Student: The target is a bacteriocin immunity protein from Gammaproteobacteria.

Target sequence: MSNKSILERLLIEIKKYEAAPKDRDEFAARFTSAIEALEAIPYSVLQESRDWQYRIEMEGYFNEEGFESENEVVIPKLKNWVRDLIQKYS

Starting nanobody, numbered sequentially along the chain: EVQLLESGGGLVQPGGSLRLSCAASGFAFSSSFMSWVRQAPGKGPEWVSGIFPEGDETYYAASVKGRFTISRDNSKNTLYLQMNSLRAEDTAVYYCARIRHHGGKFTFEPRGQGTLVTVSS

In silico complex, binder last:
């Protein structure tokens, strides 16, 4: 499976999660697995993906615990990050 | 060695304001999730607010949202808490802490002595 196919599927999954957030830990695991399946990418991309996983998990746990945010930007920024990967590594 | 040094506490009347600071050293502050936690006399610790490494996303306990503002200056390795419209129930020792996440749990690593905020007429 090409990097492009993997990343385009991932972007679809992110949009689905944004529209109906549920099963955050499963979503975070699928995100990480998709990035780990890419070929010929710098180690820095893997490091960034772990930072994104942590952000997804932190935003989700705060929301599930009933804590209130002024602004939630993780998912919109994640979509942009994946779009950048498509441009660079497809 | 990780160090967190809180300051800015004091005695203030209800409705007043205070700004807390936390000077951080010994770890990668700009890549860390940070928080304020408070402990009132005779009570367990209570999470107050959290902030993402870039400062772009912030969270608040319902009891303080709209009154408190967390912020950070990564160039100074400093975390802030602006506290407005203070109430007697805000009386506590305030600690800054690094947030860690493992196994579905938040853990908070306070390292300083805290700074005492007393709200009293």
């Amino acid at each position: 499976m090409s990097n492009k196919s993997i990343l385009e599927r991932l972007l679809i999954e992110i949009k689905k999660y944004e529209a109906a957030p549920k099963d955050r830990d499963e979503f975070a695991a699928r995100f990480t697995s998709a990035i780990e399946a890419l070929e010929a990418i710098p180690y820095s991309v893997l490091q960034e993906s772990r930072d994104w996983q942590y952000r997804i998990e932190m935003e989700g746990y705060f929301n599930e615990e009933g804590f209130e945010s002024e602004n939630e930007v993780v998912i919109p920024k994640l979509k942009n990050w994946v779009r950048d990967l498509i441009q660079k590594y497809s | 060695e990780v160090q967190l040094l809180e300051s800015g506490g004091g005695l203030v009347q209800p409705g007043g304001s205070l700004r807390l600071s936390c000077a951080a050293s010994g770890f990668a502050f700009s890549s860390s999730f940070m928080s304020w936690v408070r402990q009132a006399p005779g009570k367990g610790p209570e999470w107050v607010s959290g902030i993402f490494p870039e400062g772009d996303e912030t969270y608040y306990a319902a009891s303080v949202k709209g009154r408190f503002t967390i912020s950070r200056d990564n160039s100074k390795n400093t975390l802030y808490l602006q506290m407005n419209s203070l109430r007697a129930e805000d009386t506590a020792v305030y600690y800054c802490a690094r947030i860690r996440h493992h196994g579905g749990k938040f853990t908070f690593e306070p390292r300083g002595q805290g700074t005492l905020v007393t709200v009293s007429s």

Tutor: All structures and effects on binding here are a prediction model's presumably reasonable guesses, not measurements.

Student: If we introduce G50P and K105E, should we expect the binder to improve?

Tutor: Yes, improvement is expected, and this mutant becomes the current lead. In CDR2, G50 touches nothing on the target consistently, whereas proline packs against the target's F62 and F67. Binder A61 also reaches F67, while binder K65 switches its salt bridge from target E68 to E70. Position 105 in CDR3 makes no lasting contact either way. Covering the aromatic patch plausibly helps, though neither edit is tested alone.

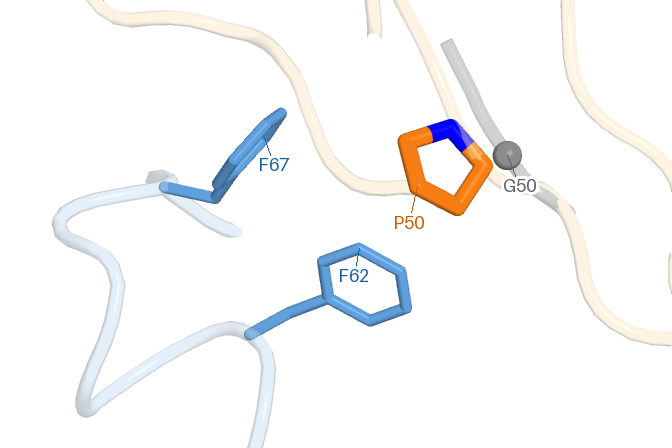
G50P beside target F62 and F67, with the old side chain gray, the new one orange and target residues blue. These views use one predicted model apiece and draw its polar contacts as dashes; a bond that most other predictions lack is treated as absent in the text.

Student: Before I put H101L on the order sheet, does it hurt binding?

Tutor: No, it's predicted to be essentially neutral, so the current lead stays. In CDR3, H101 rests against the target's Y54 and E57. Leucine keeps only Y54, suggesting that the contact with target E57 matters little.

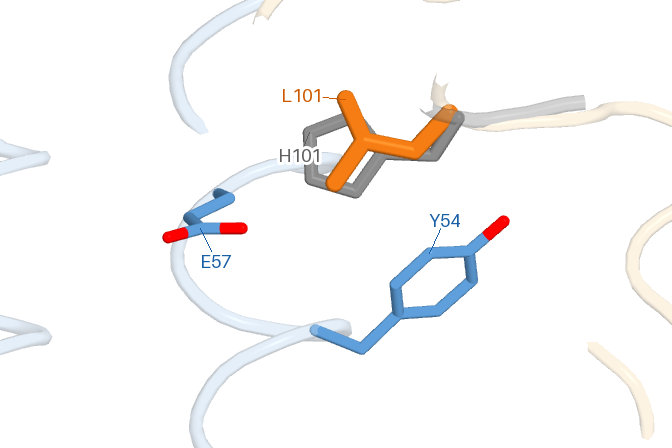
H101L with target Y54 and E57.

Student: Could you let me know whether H101W is likely to hurt the interaction?

Tutor: No, the predicted interaction stays about the same. Tryptophan also holds on to target Y54 and loses target E57. Its larger ring finds no new partner, and we keep histidine.

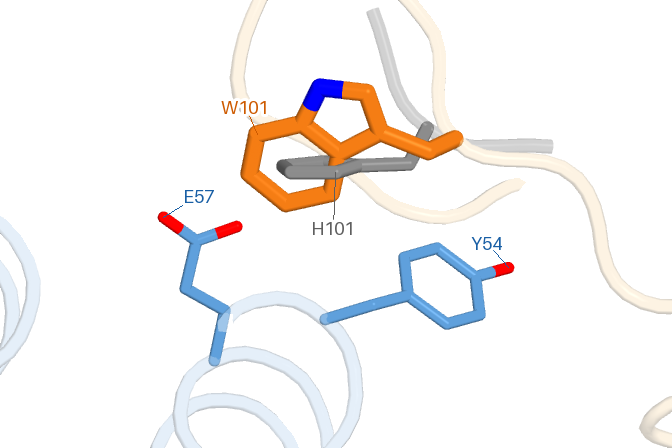
H101W with target Y54 and E57.

Student: Should we expect an improvement from F33M with E57R?

Tutor: No, expect a large decline. In the current lead, F33 in CDR1 lies against target Y54, R55 and M58. The binder's E57, in CDR2, touches target E72 and hydrogen-bonds to the backbone of V73, despite the like charge of target E59 nearby. The mutant cannot be placed confidently on the target, and neither edit can be singled out.

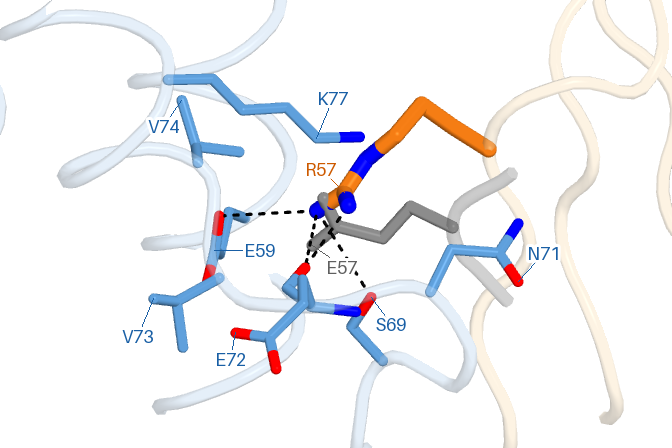
E57R amid target E59, E72, V73 and K77.

Student: Before I order E54W, tell me: does it hurt binding?

Tutor: Yes, predicted binding suffers. E54 in CDR2 forms a salt bridge with the target's R55. Tryptophan lies against that arginine but cannot pair with its charge, which probably explains the decline. The glutamate stays.

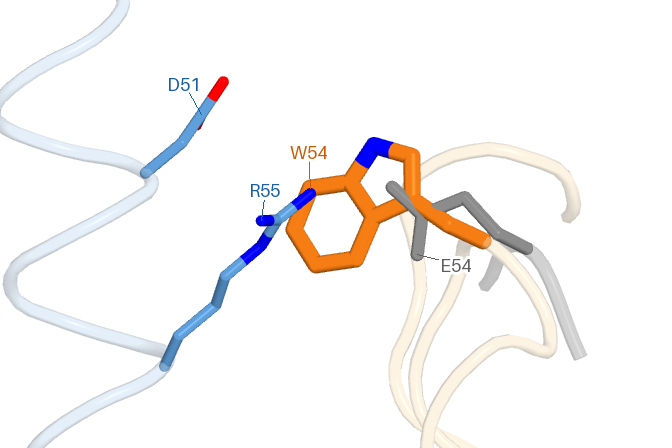
E54W near target D51 and R55.

Student: Are P50L and E57H together likely to hurt the interaction?

Tutor: Yes, they are predicted to hurt it badly. They replace the proline against target F62 and F67 and the glutamate bonded to the backbone of target V73. No reliable binding arrangement emerges, so there are no new contacts to explain the loss.

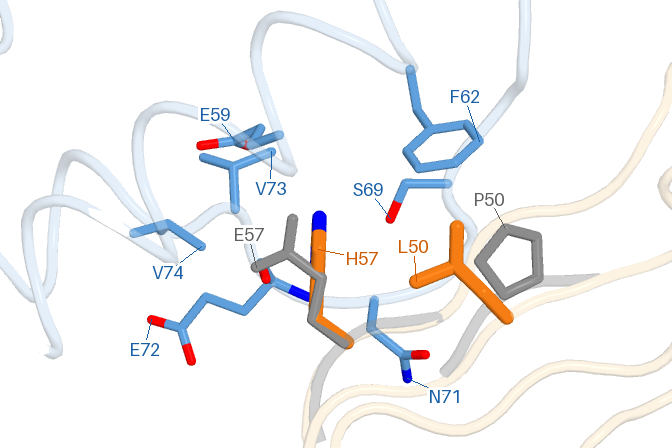
P50L and E57H with target E59, F62, E72 and V73.

Student: If we introduce E57L alone, should the binder improve?

Tutor: No, expect a steep decline. Leucine gives up the hydrogen bond to the backbone of target V73, but it removes the like-charge pairing with target E59 and lies along N71, E72, V73 and V74. That looks a fair trade, so the contacts don't explain a drop this large.

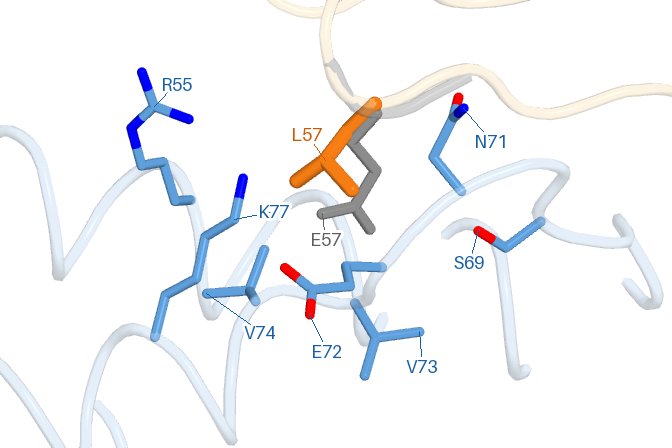
E57L beside target N71, E72, V73 and V74.

Student: Before E54R with E57D goes on the order sheet, does that pair hurt binding?

Tutor: Yes, modelled binding suffers greatly. Arginine at 54 loses the salt bridge to target R55 and finds no stable partner, plausibly because both are positive. Aspartate at 57 trades the glutamate's contacts for salt bridges with target R55 and K77, and binder Y59 leaves target F62. The blame can't be divided, but new salt bridges clearly don't guarantee a better design.

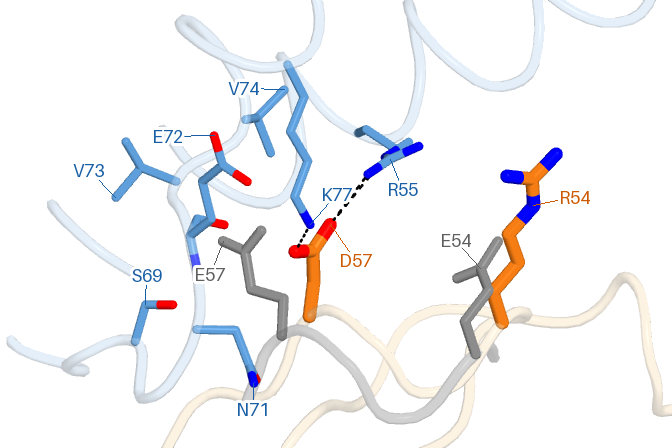
E54R and E57D with target R55, V73 and K77.

Student: Could you tell me whether E57D with Y59R is likely to hurt?

Tutor: Yes, a severe loss is predicted. Y59 in CDR2 sits against the target's E59, F62, F67 and S69. This mutant puts a charge by that partly aromatic surface and shortens the side chain that reaches target V73. Either could be costly, but the model settles on no trustworthy complex.

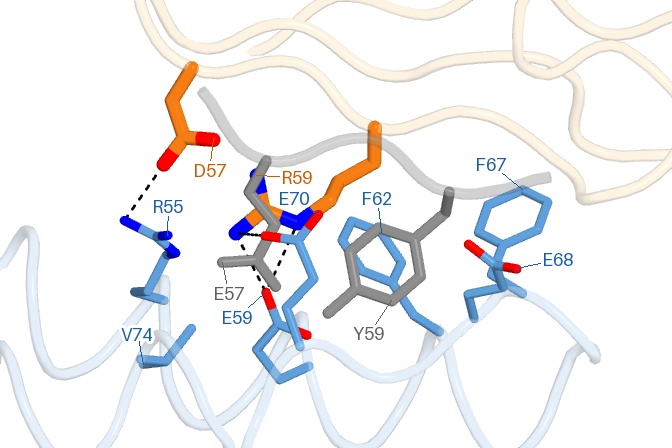
E57D and Y59R with target R55, E59, F62 and F67.

Student: Should we expect F33Y and F106V to improve the binder?

Tutor: No, expect no meaningful change. Tyrosine at 33 keeps target Y54 and M58 but loses R55. In CDR3, valine at 106 keeps target M58 and Y61 but loses Y54 and E57. Binder W47 gains target Y61 and binder F52 gains target F62, which may compensate. Neither edit is kept.

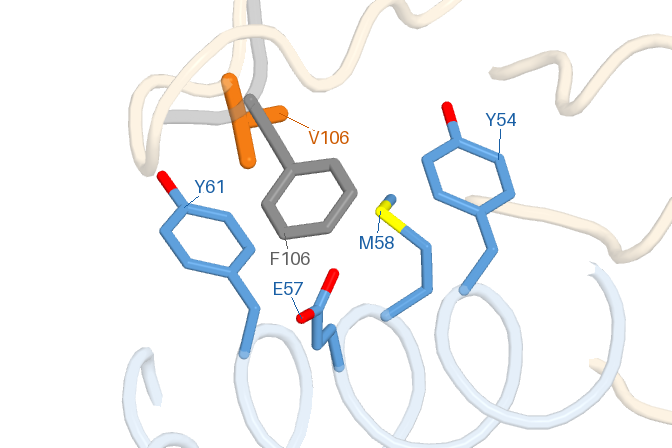
F106V with target Y54, E57, M58 and Y61.

Student: Before I order G104Q, does it hurt binding?

Tutor: No, it's computed to be essentially neutral. G104 in CDR3 only grazes the target's R24, and glutamine makes no persistent contact, so there seems little to gain or lose. The current lead stands.

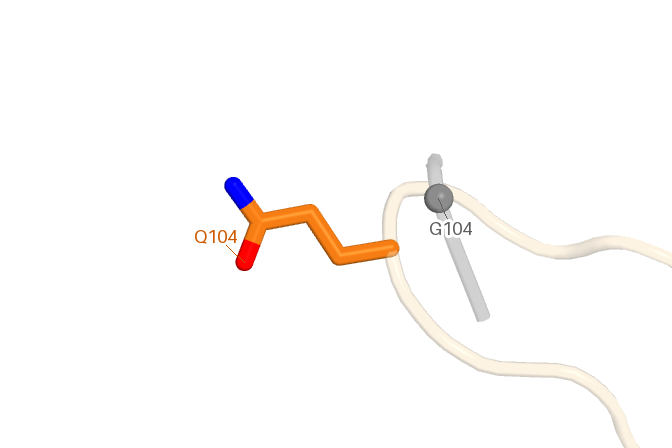
G104Q, with no target residue close enough to draw.

Student: Is T58I with Y59L likely to hurt the interaction?

Tutor: No, it's actually predicted to help, and both CDR2 edits join the current lead. Position 58 hydrogen-bonds to target E70 backbone to backbone, with either side chain. Leucine at 59 keeps target F67 and S69 while letting go of E59 and F62. Binder K65 returns its salt bridge from target E70 to E68. The contacts alone don't make the reason for the gain obvious.

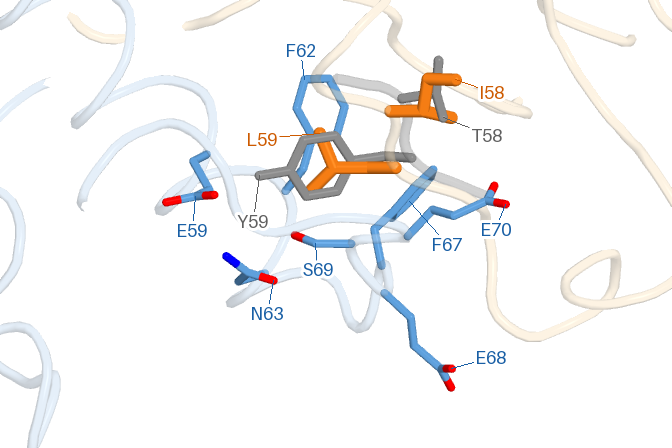
T58I and Y59L with target F62, F67, S69 and E70.

Student: If we now introduce D56P and F106L, should we expect improvement?

Tutor: No, expect a decline, so neither is kept. D56 in CDR2 forms a salt bridge with the target's K77, which proline exchanges for a backbone hydrogen bond to target N71. Next door, binder E57 loses its bond to the backbone of target V73. Leucine at 106 keeps target M58 and Y61, gives up Y54 and E57, and gains F62. Since a smaller residue at 106 is tolerated alongside F33Y, the disturbance in CDR2 is the likelier cause, but this pair cannot prove it.

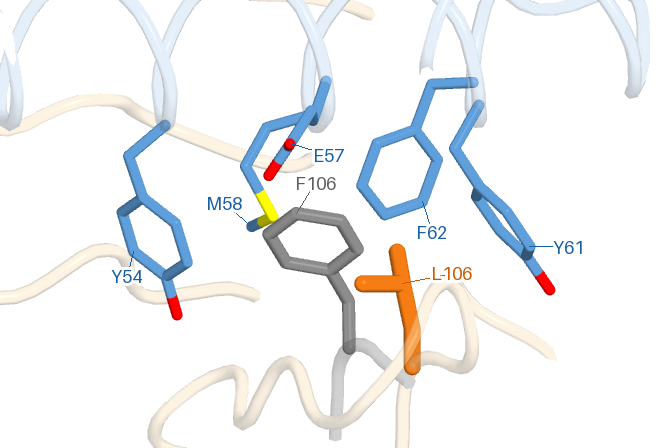
F106L with target Y54, E57, M58, Y61 and F62.

Student: Before I put L59M on the order sheet, does it hurt binding?

Tutor: No, predicted binding is much the same, so leucine stays. Methionine keeps target F67 and S69 and regains E59 and F62, which tyrosine also touches. Simply reaching those residues or missing them therefore doesn't seem to decide the outcome.

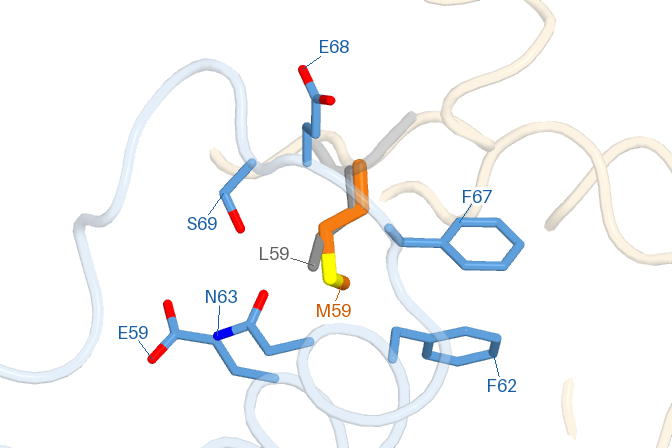
L59M with target E59, F62, F67 and S69.

Student: Could you let me know whether I58T is likely to hurt the interaction?

Tutor: No, the modelled interaction stays about the same, and the current lead keeps isoleucine. Both residues make the same backbone hydrogen bond with target E70, which needs no particular side chain. Because this undoes half of the T58I and Y59L pair at no clear cost, Y59L probably accounts for that pair's gain.

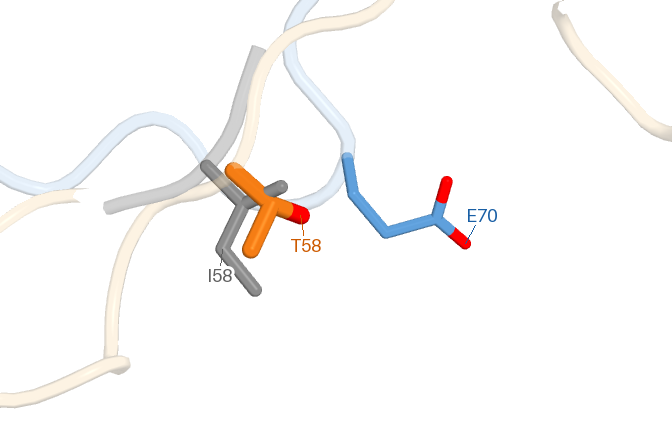
I58T beside target E70.

Student: If we introduce E57I, should we expect the binder to improve?

Tutor: Yes, improvement is expected, and this mutant becomes the current lead. The glutamate touches target V73 and V74 and bonds to the backbone of V73, but sits near the negative target E59. Isoleucine drops both the bond and the like charge, and nestles against target E72, V73, V74 and K77. Hydrophobicity alone can't be the reason, since leucine here fares so badly. Isoleucine's branching near the backbone may fit better, or its neighbors may matter: E57L sits beside binder T58 and Y59, and E57I beside I58 and L59.

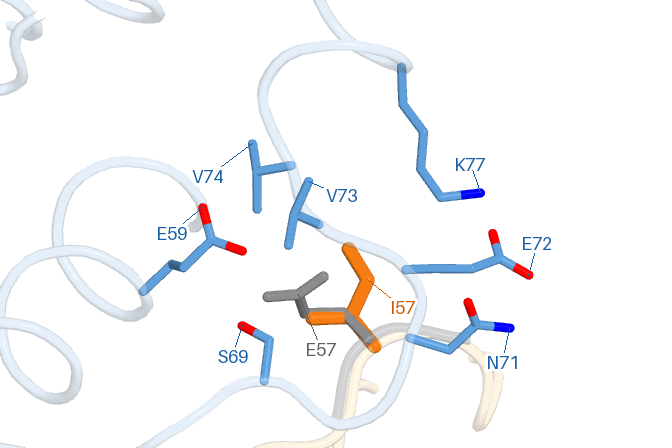
E57I amid target E59, E72, V73, V74 and K77.

Student: Before I order F52Q with F106M, tell me: does that hurt binding?

Tutor: Yes, predicted binding suffers heavily, and both edits are dropped. F52 in CDR2 presses against the target's R55, M58 and V74. Glutamine keeps the first two and bonds to the backbone of R55, but loses V74. Methionine at 106 trades target Y54 for F62, and binder I99 shifts from target M58 to F62. A polar amide is plausibly a poor substitute for a ring between methionine and valine, though the two edits can't be separated.

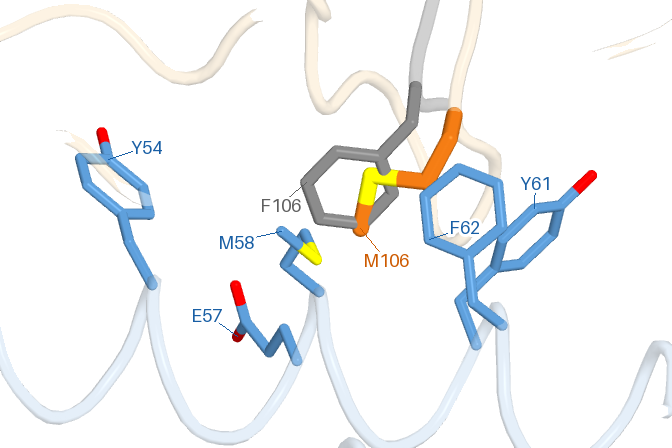
F106M with target Y54, E57, M58, Y61 and F62.

Student: Which design is best overall?

Tutor: The one carrying G50P, E57I, T58I, Y59L and K105E. It is predicted to be far better than the start, with a confidently modelled interface.

Final sequence: EVQLLESGGGLVQPGGSLRLSCAASGFAFSSSFMSWVRQAPGKGPEWVSPIFPEGDIILYAASVKGRFTISRDNSKNTLYLQMNSLRAEDTAVYYCARIRHHGGEFTFEPRGQGTLVTVSS

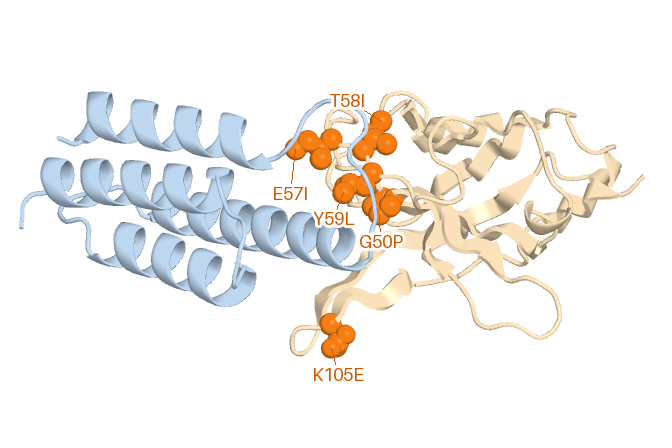
The whole final complex, with the target pale blue, the binder pale orange and the side chains that differ from the start as orange spheres.

Student: So what does this target want from a binder?

Tutor: The predictions favor nonpolar cover over its exposed hydrophobic residues. Binder F33, F52, I99 and F106 surround target M58 and its helical neighbors, while binder W47, P50, L59 and A61 gather on target F67, the first two also reaching F62. Leucine or methionine suits position 59, and with leucine there, isoleucine at 57 suits the stretch around target V73 and V74.

They also favor keeping acidic side chains at binder 54 and 56, facing target R55 and K77. Binder K65 pairs with target E68, and the backbones of binder 58 and 60 hold the target's loop at E70 and E68. Binder positions 58, 101 and 104 tolerate the alternatives tried.

The predictions argue against losing the charge at 54 and, less certainly because the edits come in pairs, against leucine at 50, methionine at 33, glutamine at 52, proline at 56 or arginine at 59. Binder position 57 calls for the most care: every mutant with a replacement other than isoleucine there is predicted to be far worse.